The site on this bacterial DUF4258 domain-containing protein posed a mixed chemical problem. Its helices presented acidic, basic and amide side chains, which need polar partners once water is excluded, alongside a nonpolar patch of leucine and tryptophan. The binder was an antibody Fv. All structures and changes in binding described here were computed, and none was measured.

Target sequence: MTKDEAKECLREFAQIGCFQQSVHCRERMKERQITTDDVLNVFLWGKVTEIEYKKEFDSWQCKVIGKDIDGEDLVFIAGIYEHCHTVRCITVY

Starting design: VH: QVQLVQSGAEVKKPGASVKVSCKAFGYIFTYFAIHWVRQAPGQGLEWVGWILAISGSTNYAQKFQGRVTMTRDTSISTAYMELSRLRSDDTAVYYCARSNHSTGAMAIWGQGTMVTVSS VL: DIQMTQSPSSVSASVGDRVTIACRASESVSIWVNWYQQRPGKAPQLLIYAASRLASGVPSRFSGSGSGTDFTLTINSLQPEDFATYYCQQDDTANFTFGGGTKLEIK

Backbone model:
């Protein structure tokens, strides 16, 4: 999976609001006062800067760098599973 | 049949506001973004902003920040664009457009709404 | 903001000709360029998305290519209905931008 294919996948799931959030991702979002709208904005318009296949889970893990709605930098780690059938927010920095 | 149907033409004076509607048919409204694009007579296309139907989240072109408000009513599958403090160079056809499934490409377009601003 | 520069601004061509229209981004937009056709008095219609993917119902005589900053739309064997204005547009960033347009006129 290329970085552009990953971005397309993230954009699709952001538009329909069907991505998953791990317990860890939700806890990190609460700590930093990050909202679901911030996740949507980064998944739609952020840049995928790193992508790695995770053999253990048969999935792709990508690093997405973007901005929150106030223009501050955000970094998400997202998982893409089952050929873009499932997208999960793993964590945020 | 997937389509977007916009409200009718408007004539406004400088300083007024205009609100254009865009009603969606034939698809699940909350699954796509709605964009607004304008075109002044004889000119090119200019992106105004977008709204995510699912959340109501918006993003506006910097030029319109502070003058434009985009909203939607999911119960009637309708998006709205309101532009305030109108001036003569806001005279344009205003289009709504739906994104395609997986990108920001504008796959479905409304018929356009002419907004004329004159004194 | 990312500037999209189209060239030429206009072109005259005959039915059956091959036409190429260029679009250059002021910084890399990867593959995230779309192409639209607008006939006089009509709303734009999507032709190409993600640089090279044909939109549904678009004839195969239309093709797109490019990545990074340089993109092209090619129309093979022009038909009478192809005389219109063509716009490129980037959707790599949240602030979408259109090219200035290329008017394709009958010779």
């Amino acid at each position: 999976m290329t970085k552009d294919e990953a971005k397309e996948c993230l954009r699709e799931f952001a538009q329909i609001g069907c991505f998953q959030q791990s317990v860890h991702c939700r806890e990190r979002m609460k700590e930093r006062q990050i909202t679901t709208d911030d996740v949507l904005n980064v998944f739609l318009w952020g840049k995928v800067t790193e992508i790695e296949y995770k053999k253990e889970f048969d999935s792709w893990q990508c690093k997405v760098i973007g901005k929150d709605i106030d223009g501050e930098d955000l970094v998400f780690i997202a998982g893409i599973y089952e050929h873009c059938h499932t997208v999960r927010c793993i964590t945020v920095y | 049949q997937v389509q977007l149907v916009q409200s009718g033409a408007e004539v406004k004076k400088p300083g007024a506001s205009v609100k254009v509607s865009c009603k969606a048919f034939g698809y699940i409204f909350t699954y796509f973004a709605i964009h607004w694009v304008r075109q002044a007579p004889g000119q090119g296309l200019e992106w105004v902003g977008w709204i995510l139907a699912i959340s109501g989240s918006t993003n506006y072109a910097q030029k319109f920040q502070g003058r434009v408000t985009m909203t939607r009513d999911t119960s009637i599958s309708t998006a709205y664009m309101e532009l305030s403090r109108l001036r003569s160079d806001d005279t344009a056809v205003y289009y709504c457009a739906r994104s395609n499934h997986s990108t920001g490409a504008m796959a479905i377009w409304g018929q356009g709404t002419m907004v004329t601003v004159s004194s | 903001d990312i500037q999209m520069t189209q060239s030429p601004s206009s072109v005259s061509a005959s039915v059956g000709d091959r036409v190429t229209i260029a679009c250059r981004a002021s910084e890399s937009v990867s593959i995230w360029v779309n192409w639209y056709q607008q006939r006089p008095g009509k709303a734009p219609q999507l032709l190409i998305y993600a640089a090279s993917r044909l939109a549904s119902g678009v004839p195969s005589r239309f093709s797109g290519s490019g990545s990074g900053t340089d993109f092209t739309l090619t129309i093979n064997s022009l038909q009478p209905e192809d005389f219109a204005t063509y716009y490129c547009q980037q959707d790599d960033t949240a602030n979408f931008t259109f090219g200035g347009g290329t008017k394709l006129e009958i010779k």

Numbering runs sequentially along each chain, without an antibody scheme. Binder residues are marked VH or VL, and unmarked residues belong to the target. Each variant was compared with its parent, the best design up to that point.

## Variant 1: VH S57L

VH S57L, in CDR-H2, gave a far better predicted binder and became the parent. Serine had only grazed D37, whereas leucine packed against it, although VH L52 lost its packing with L40 and L44. Leucine cannot pair with a carboxylate, so the benefit may have come from covering more surface.

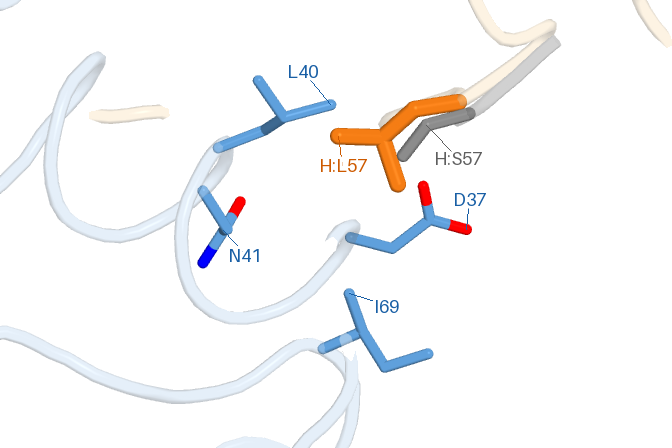
VH S57L is shown with D37, L40, N41 and I69, with the old side chain gray, the new one orange and target residues blue. Only one of the repeated predictions is pictured each time, with dashes for its possible hydrogen bonds; the discussion ignores those that don't recur across predictions.

## Variant 2: VH W50L

With VH W50L, also in CDR-H2, predicted binding was about unchanged, and the parent stayed. Tryptophan had covered L44 and W45, while leucine reached only W45. Neighbors may have compensated, since VH L52 gained packing with L44, VH I54 with I16 and VH L57 with W45.

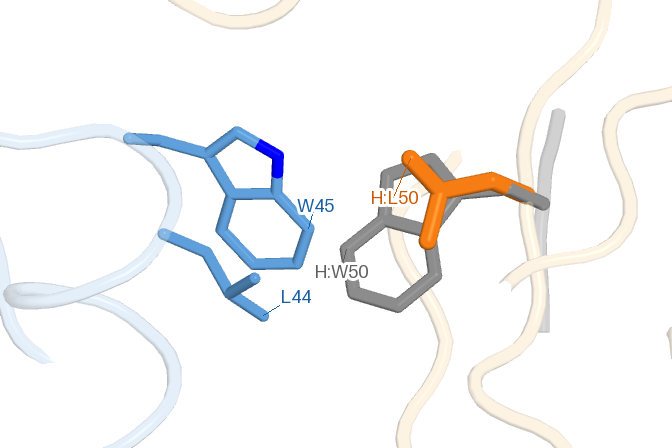
VH W50L is shown beside L44 and W45.

## Variant 3: VH S102T

The CDR-H3 substitution VH S102T was inferior by the score. Threonine preserved serine's hydrogen bond and packing with E8 and also lay against E12, so the contacts did not explain the decline.

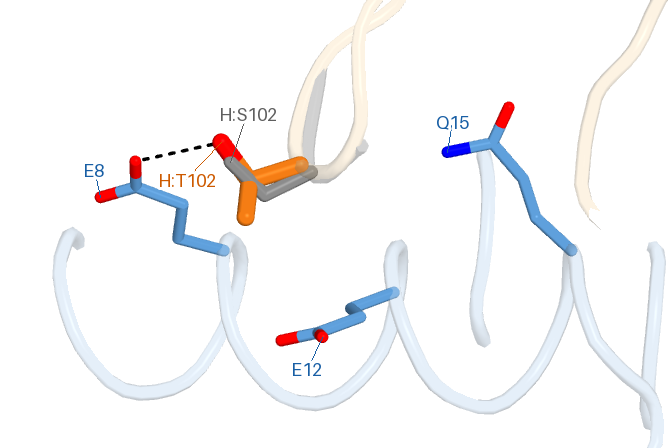
VH S102T appears with E8, E12 and Q15.

## Variant 4: VH Y31T

VH Y31T, in CDR-H1, scored about level with the parent and was not kept. Both side chains rested against I16, suggesting that this contact did not require a large aromatic ring.

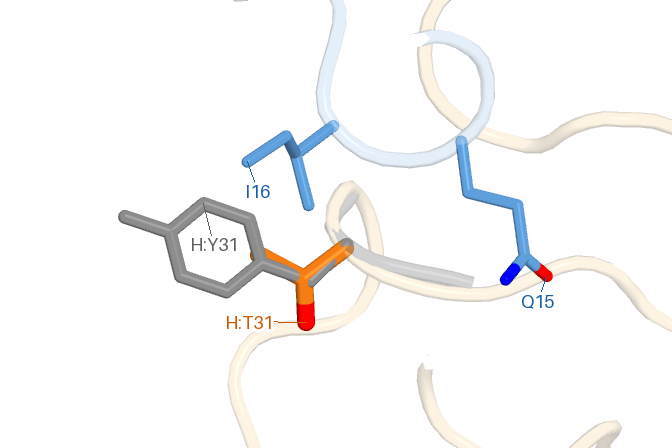
VH Y31T is shown near Q15 and I16.

## Variant 5: VL D91N

In CDR-L3, VL D91N made a far poorer predicted binder. Aspartate had held R11 through a salt bridge and a backbone hydrogen bond, and with asparagine the complex could not be modelled reliably. Because asparagine has nearly the same shape but no charge, the salt bridge was probably an anchor.

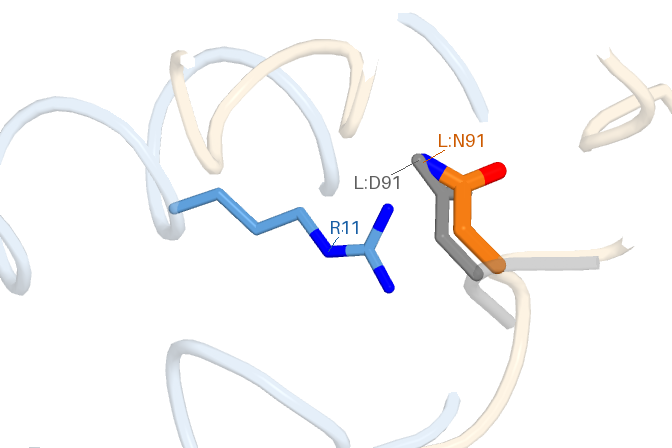
VL D91N is drawn with R11.

## Variant 6: VH S102N + VL D92Y + VL A94W

Combining VH S102N + VL D92Y + VL A94W, across CDR-H3 and CDR-L3, proved far inferior by the score. In the parent, these positions had supplied a hydrogen bond to E8, a salt bridge to K7 and packing against W45, respectively. The variant had no trustworthy placement on the target. Lost charge and added bulk were both plausible causes, but no single substitution could be blamed.

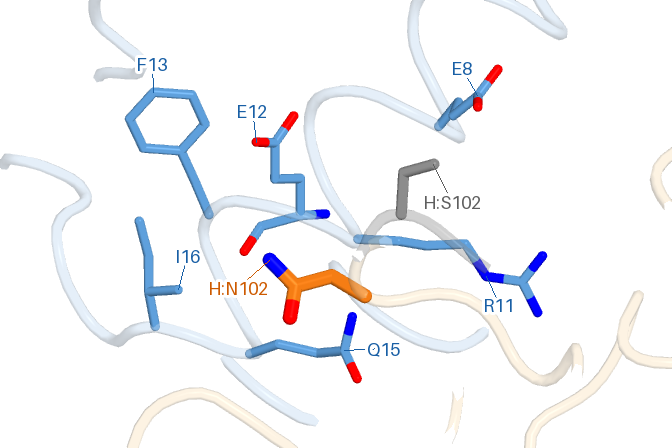
VH S102N is overlaid on the parent's pose, with E8, R11, E12 and Q15 among the residues drawn.

## Variant 7: VH L57F

VH L57F yielded a poorer predicted binder. Where leucine had packed against D37 alone, phenylalanine also reached L40, N41, L44 and I69. VH N59 gained a hydrogen bond to W45, but VH N100 lost its backbone bond to Q15. The ring may have shifted the binder enough to outweigh its wider contact, leaving leucine the best fit among the residues tried here.

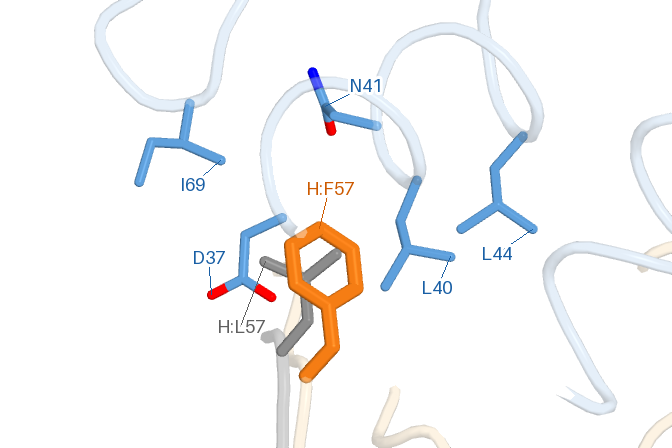
VH L57F is shown among D37, L40, N41, L44 and I69.

## Variant 8: VH A33L

The CDR-H1 substitution VH A33L was far superior by the score and was carried forward. In the parent, alanine had only brushed Q15. Leucine made a backbone hydrogen bond to it and reached W45. VH L52 regained L40, while packing lapsed between VH W50 and L44 and between VH L57 and D37. Burying a larger aliphatic group against the target's indole probably outweighed those losses.

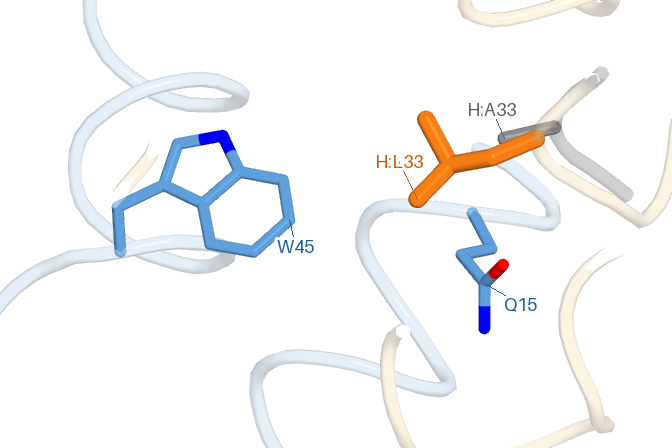
VH A33L appears with Q15 and W45.

## Variant 9: VH Y31H + VH S55D + VH N100D

Spread across the VH CDRs, VH Y31H + VH S55D + VH N100D produced a poorer predicted binder. Histidine kept the I16 contact, but VH D55 put a negative charge near D37, which serine had only skimmed. VH D100 lacked the backbone bond to Q15, and VH S102 lost its bond to E8. Repulsion and lost hydrogen bonds may together have outweighed gains elsewhere, including a salt bridge from VL D92 to K47.

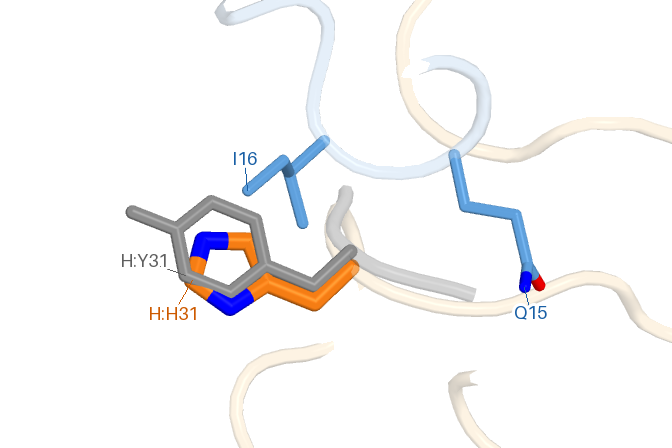
VH Y31H is drawn beside Q15 and I16.

## Variant 10: VL T93W

By the score, VL T93W in CDR-L3 was far inferior. Threonine had scarcely met W45, whereas tryptophan lay against G46 and K47, and VH packing also increased. These added contacts offered no clear reason for so large a drop.

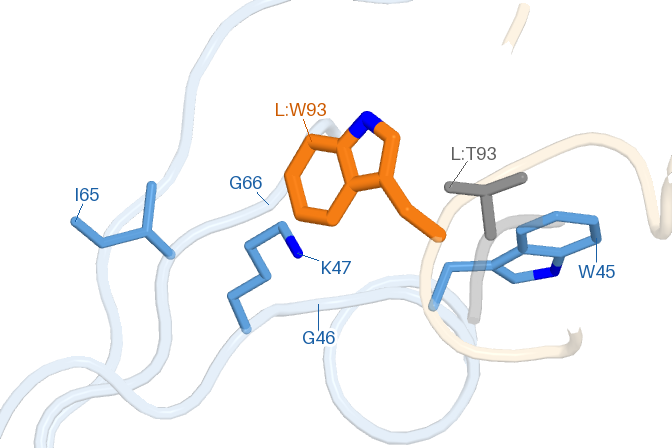
VL T93W is shown with W45, G46, K47, I65 and G66.

## Variant 11: VH I54T

VH I54T, in CDR-H2, was a roughly equivalent predicted binder, so the parent was retained. Both residues made only glancing contact with A14, Q15 and I16, with threonine also skimming G17, and VH L57 regained D37. This position seemed peripheral enough to accept a smaller, polar group.

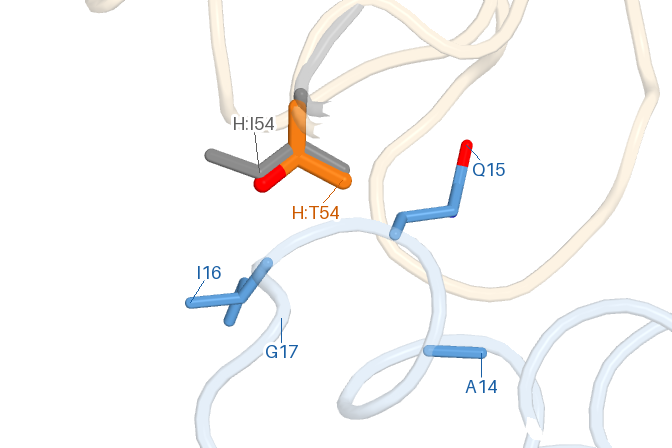
VH I54T appears alongside A14, Q15, I16 and G17.

## Variant 12: VH Y31H + VL V33L + VL F96P

Together, VH Y31H + VL V33L + VL F96P made a better predicted binder, which became the parent. Histidine packed against I16 as tyrosine had, and VL position 33, in CDR-L1, had no persistent target contact before or after. In CDR-L3, proline gave up most of phenylalanine's contact with W45. Meanwhile VH L33 gained L44 and VH L57 gained D37. The interface may have settled more snugly, but credit belonged to the set as a whole.

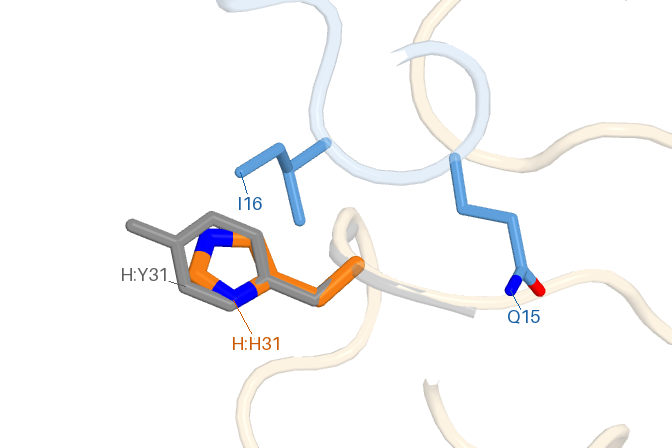
VH Y31H is shown with Q15 and I16.

## Variant 13: VH T103Q + VL A94H + VL P96L

The combination VH T103Q + VL A94H + VL P96L was inferior by the score. In CDR-H3, threonine had lightly touched E8, R11 and Q15, while glutamine packed against R11, Q15 and L44. Both new VL residues met W45, and VL W32 gained R11, but VH L33 and VH L52 lost L44. The larger side chains may collectively have displaced useful leucine packing.

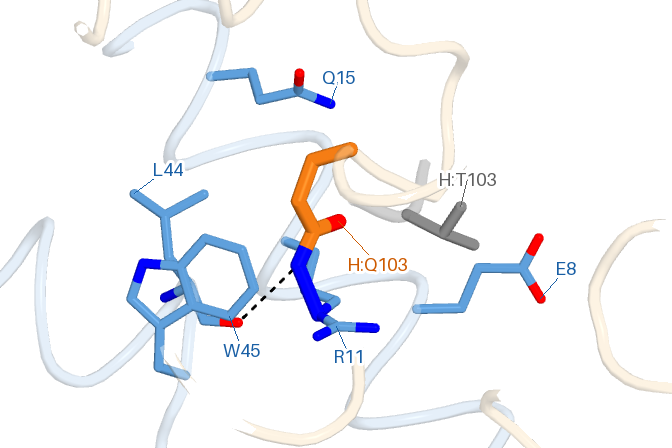
VH T103Q is drawn among E8, R11, Q15, L44 and W45.

## Variant 14: VH L52F

A poorer predicted binder resulted from VH L52F in CDR-H2. Phenylalanine met the same Q15, L40 and L44 as leucine, while VH L57 lost packing with N41. The rigid ring found no new partner and may have nudged its own loop aside.

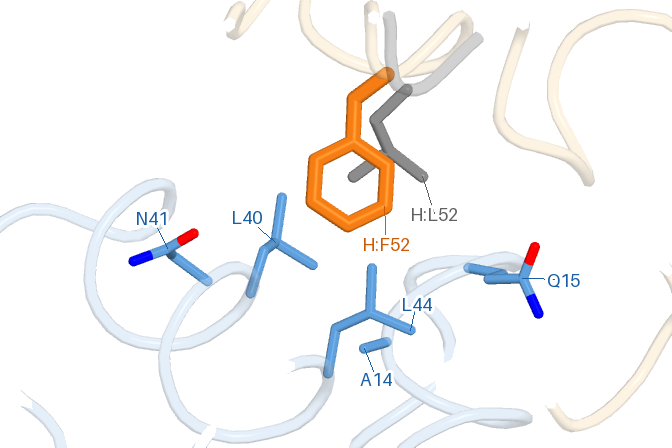
VH L52F is shown with A14, Q15, L40, N41 and L44.

## Variant 15: VH T103Y

VH T103Y was far inferior to the parent by the score. In place of threonine's faint contacts, tyrosine packed against E8, hydrogen-bonded to it and made a backbone bond to R11. VL W32 also gained a bond to D4. However, VH S102 lost its bond to E8 and VH L33 lost L44. As in the variant carrying glutamine here, added bulk seemed to disrupt existing interactions.

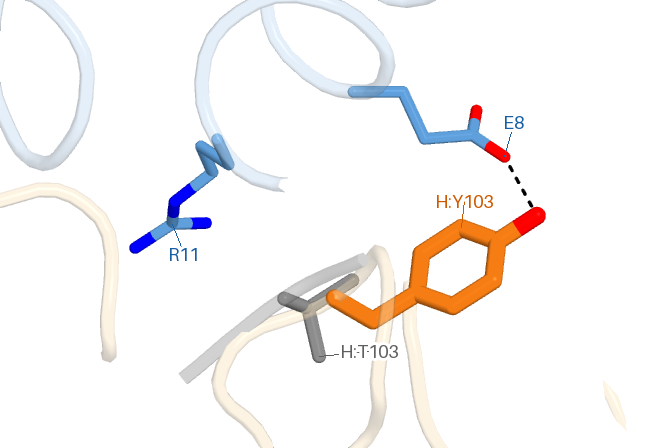
VH T103Y appears beside E8 and R11.

## Variant 16: VH N100L

VH N100L, in CDR-H3, left the score about where it was and was not adopted. The hydrogen bond to Q15 persisted, and because it came from the backbone, the side chain probably mattered little in this exchange.

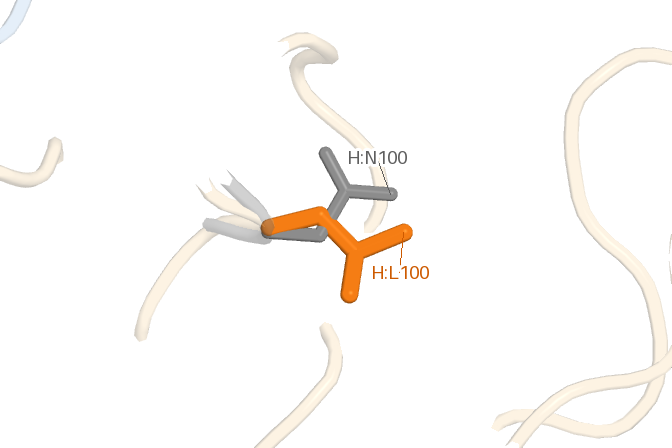
VH N100L is shown with no target residue near enough to draw.

## The resulting design

The best design came from variant 12 and was a far better predicted binder than the start, with a confidently modelled interface. It carried VH Y31H + VH A33L + VH S57L + VL V33L + VL F96P.

Final sequence: VH: QVQLVQSGAEVKKPGASVKVSCKAFGYIFTHFLIHWVRQAPGQGLEWVGWILAISGLTNYAQKFQGRVTMTRDTSISTAYMELSRLRSDDTAVYYCARSNHSTGAMAIWGQGTMVTVSS VL: DIQMTQSPSSVSASVGDRVTIACRASESVSIWLNWYQQRPGKAPQLLIYAASRLASGVPSRFSGSGSGTDFTLTINSLQPEDFATYYCQQDDTANPTFGGGTKLEIK

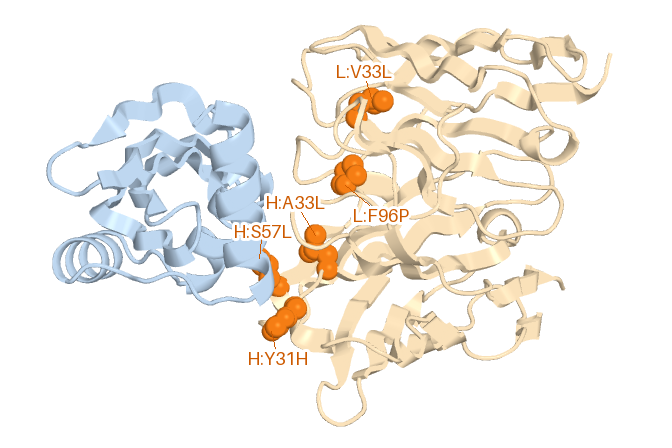
The whole final complex is shown with the target pale blue, the binder pale orange and side chains that differ from the start as orange spheres.

On the polar part of the site, the predictions favored complementary charges: VL D91 against R11 most clearly, accompanied by VL D92 against K7 and VL R53 against E8. Serine at VH 102 suited E8, CDR-L1 covered D4, and Q15 was held by VH S99 and the backbones of VH L33, VH N100 and VH H101.

Around L40, L44, W45 and the neighboring D37, they favored leucine at VH 33, 52 and 57, while VH 31, 50 and 54 tolerated smaller residues. They disfavored neutralizing VL D91, placing phenylalanine at VH 52 or 57, adding large aromatics at VH 103 or VL 93 and, less certainly, putting an acid near D37. Overall, predicted binding was best when moderate aliphatic side chains covered the nonpolar patch and the polar network stayed intact.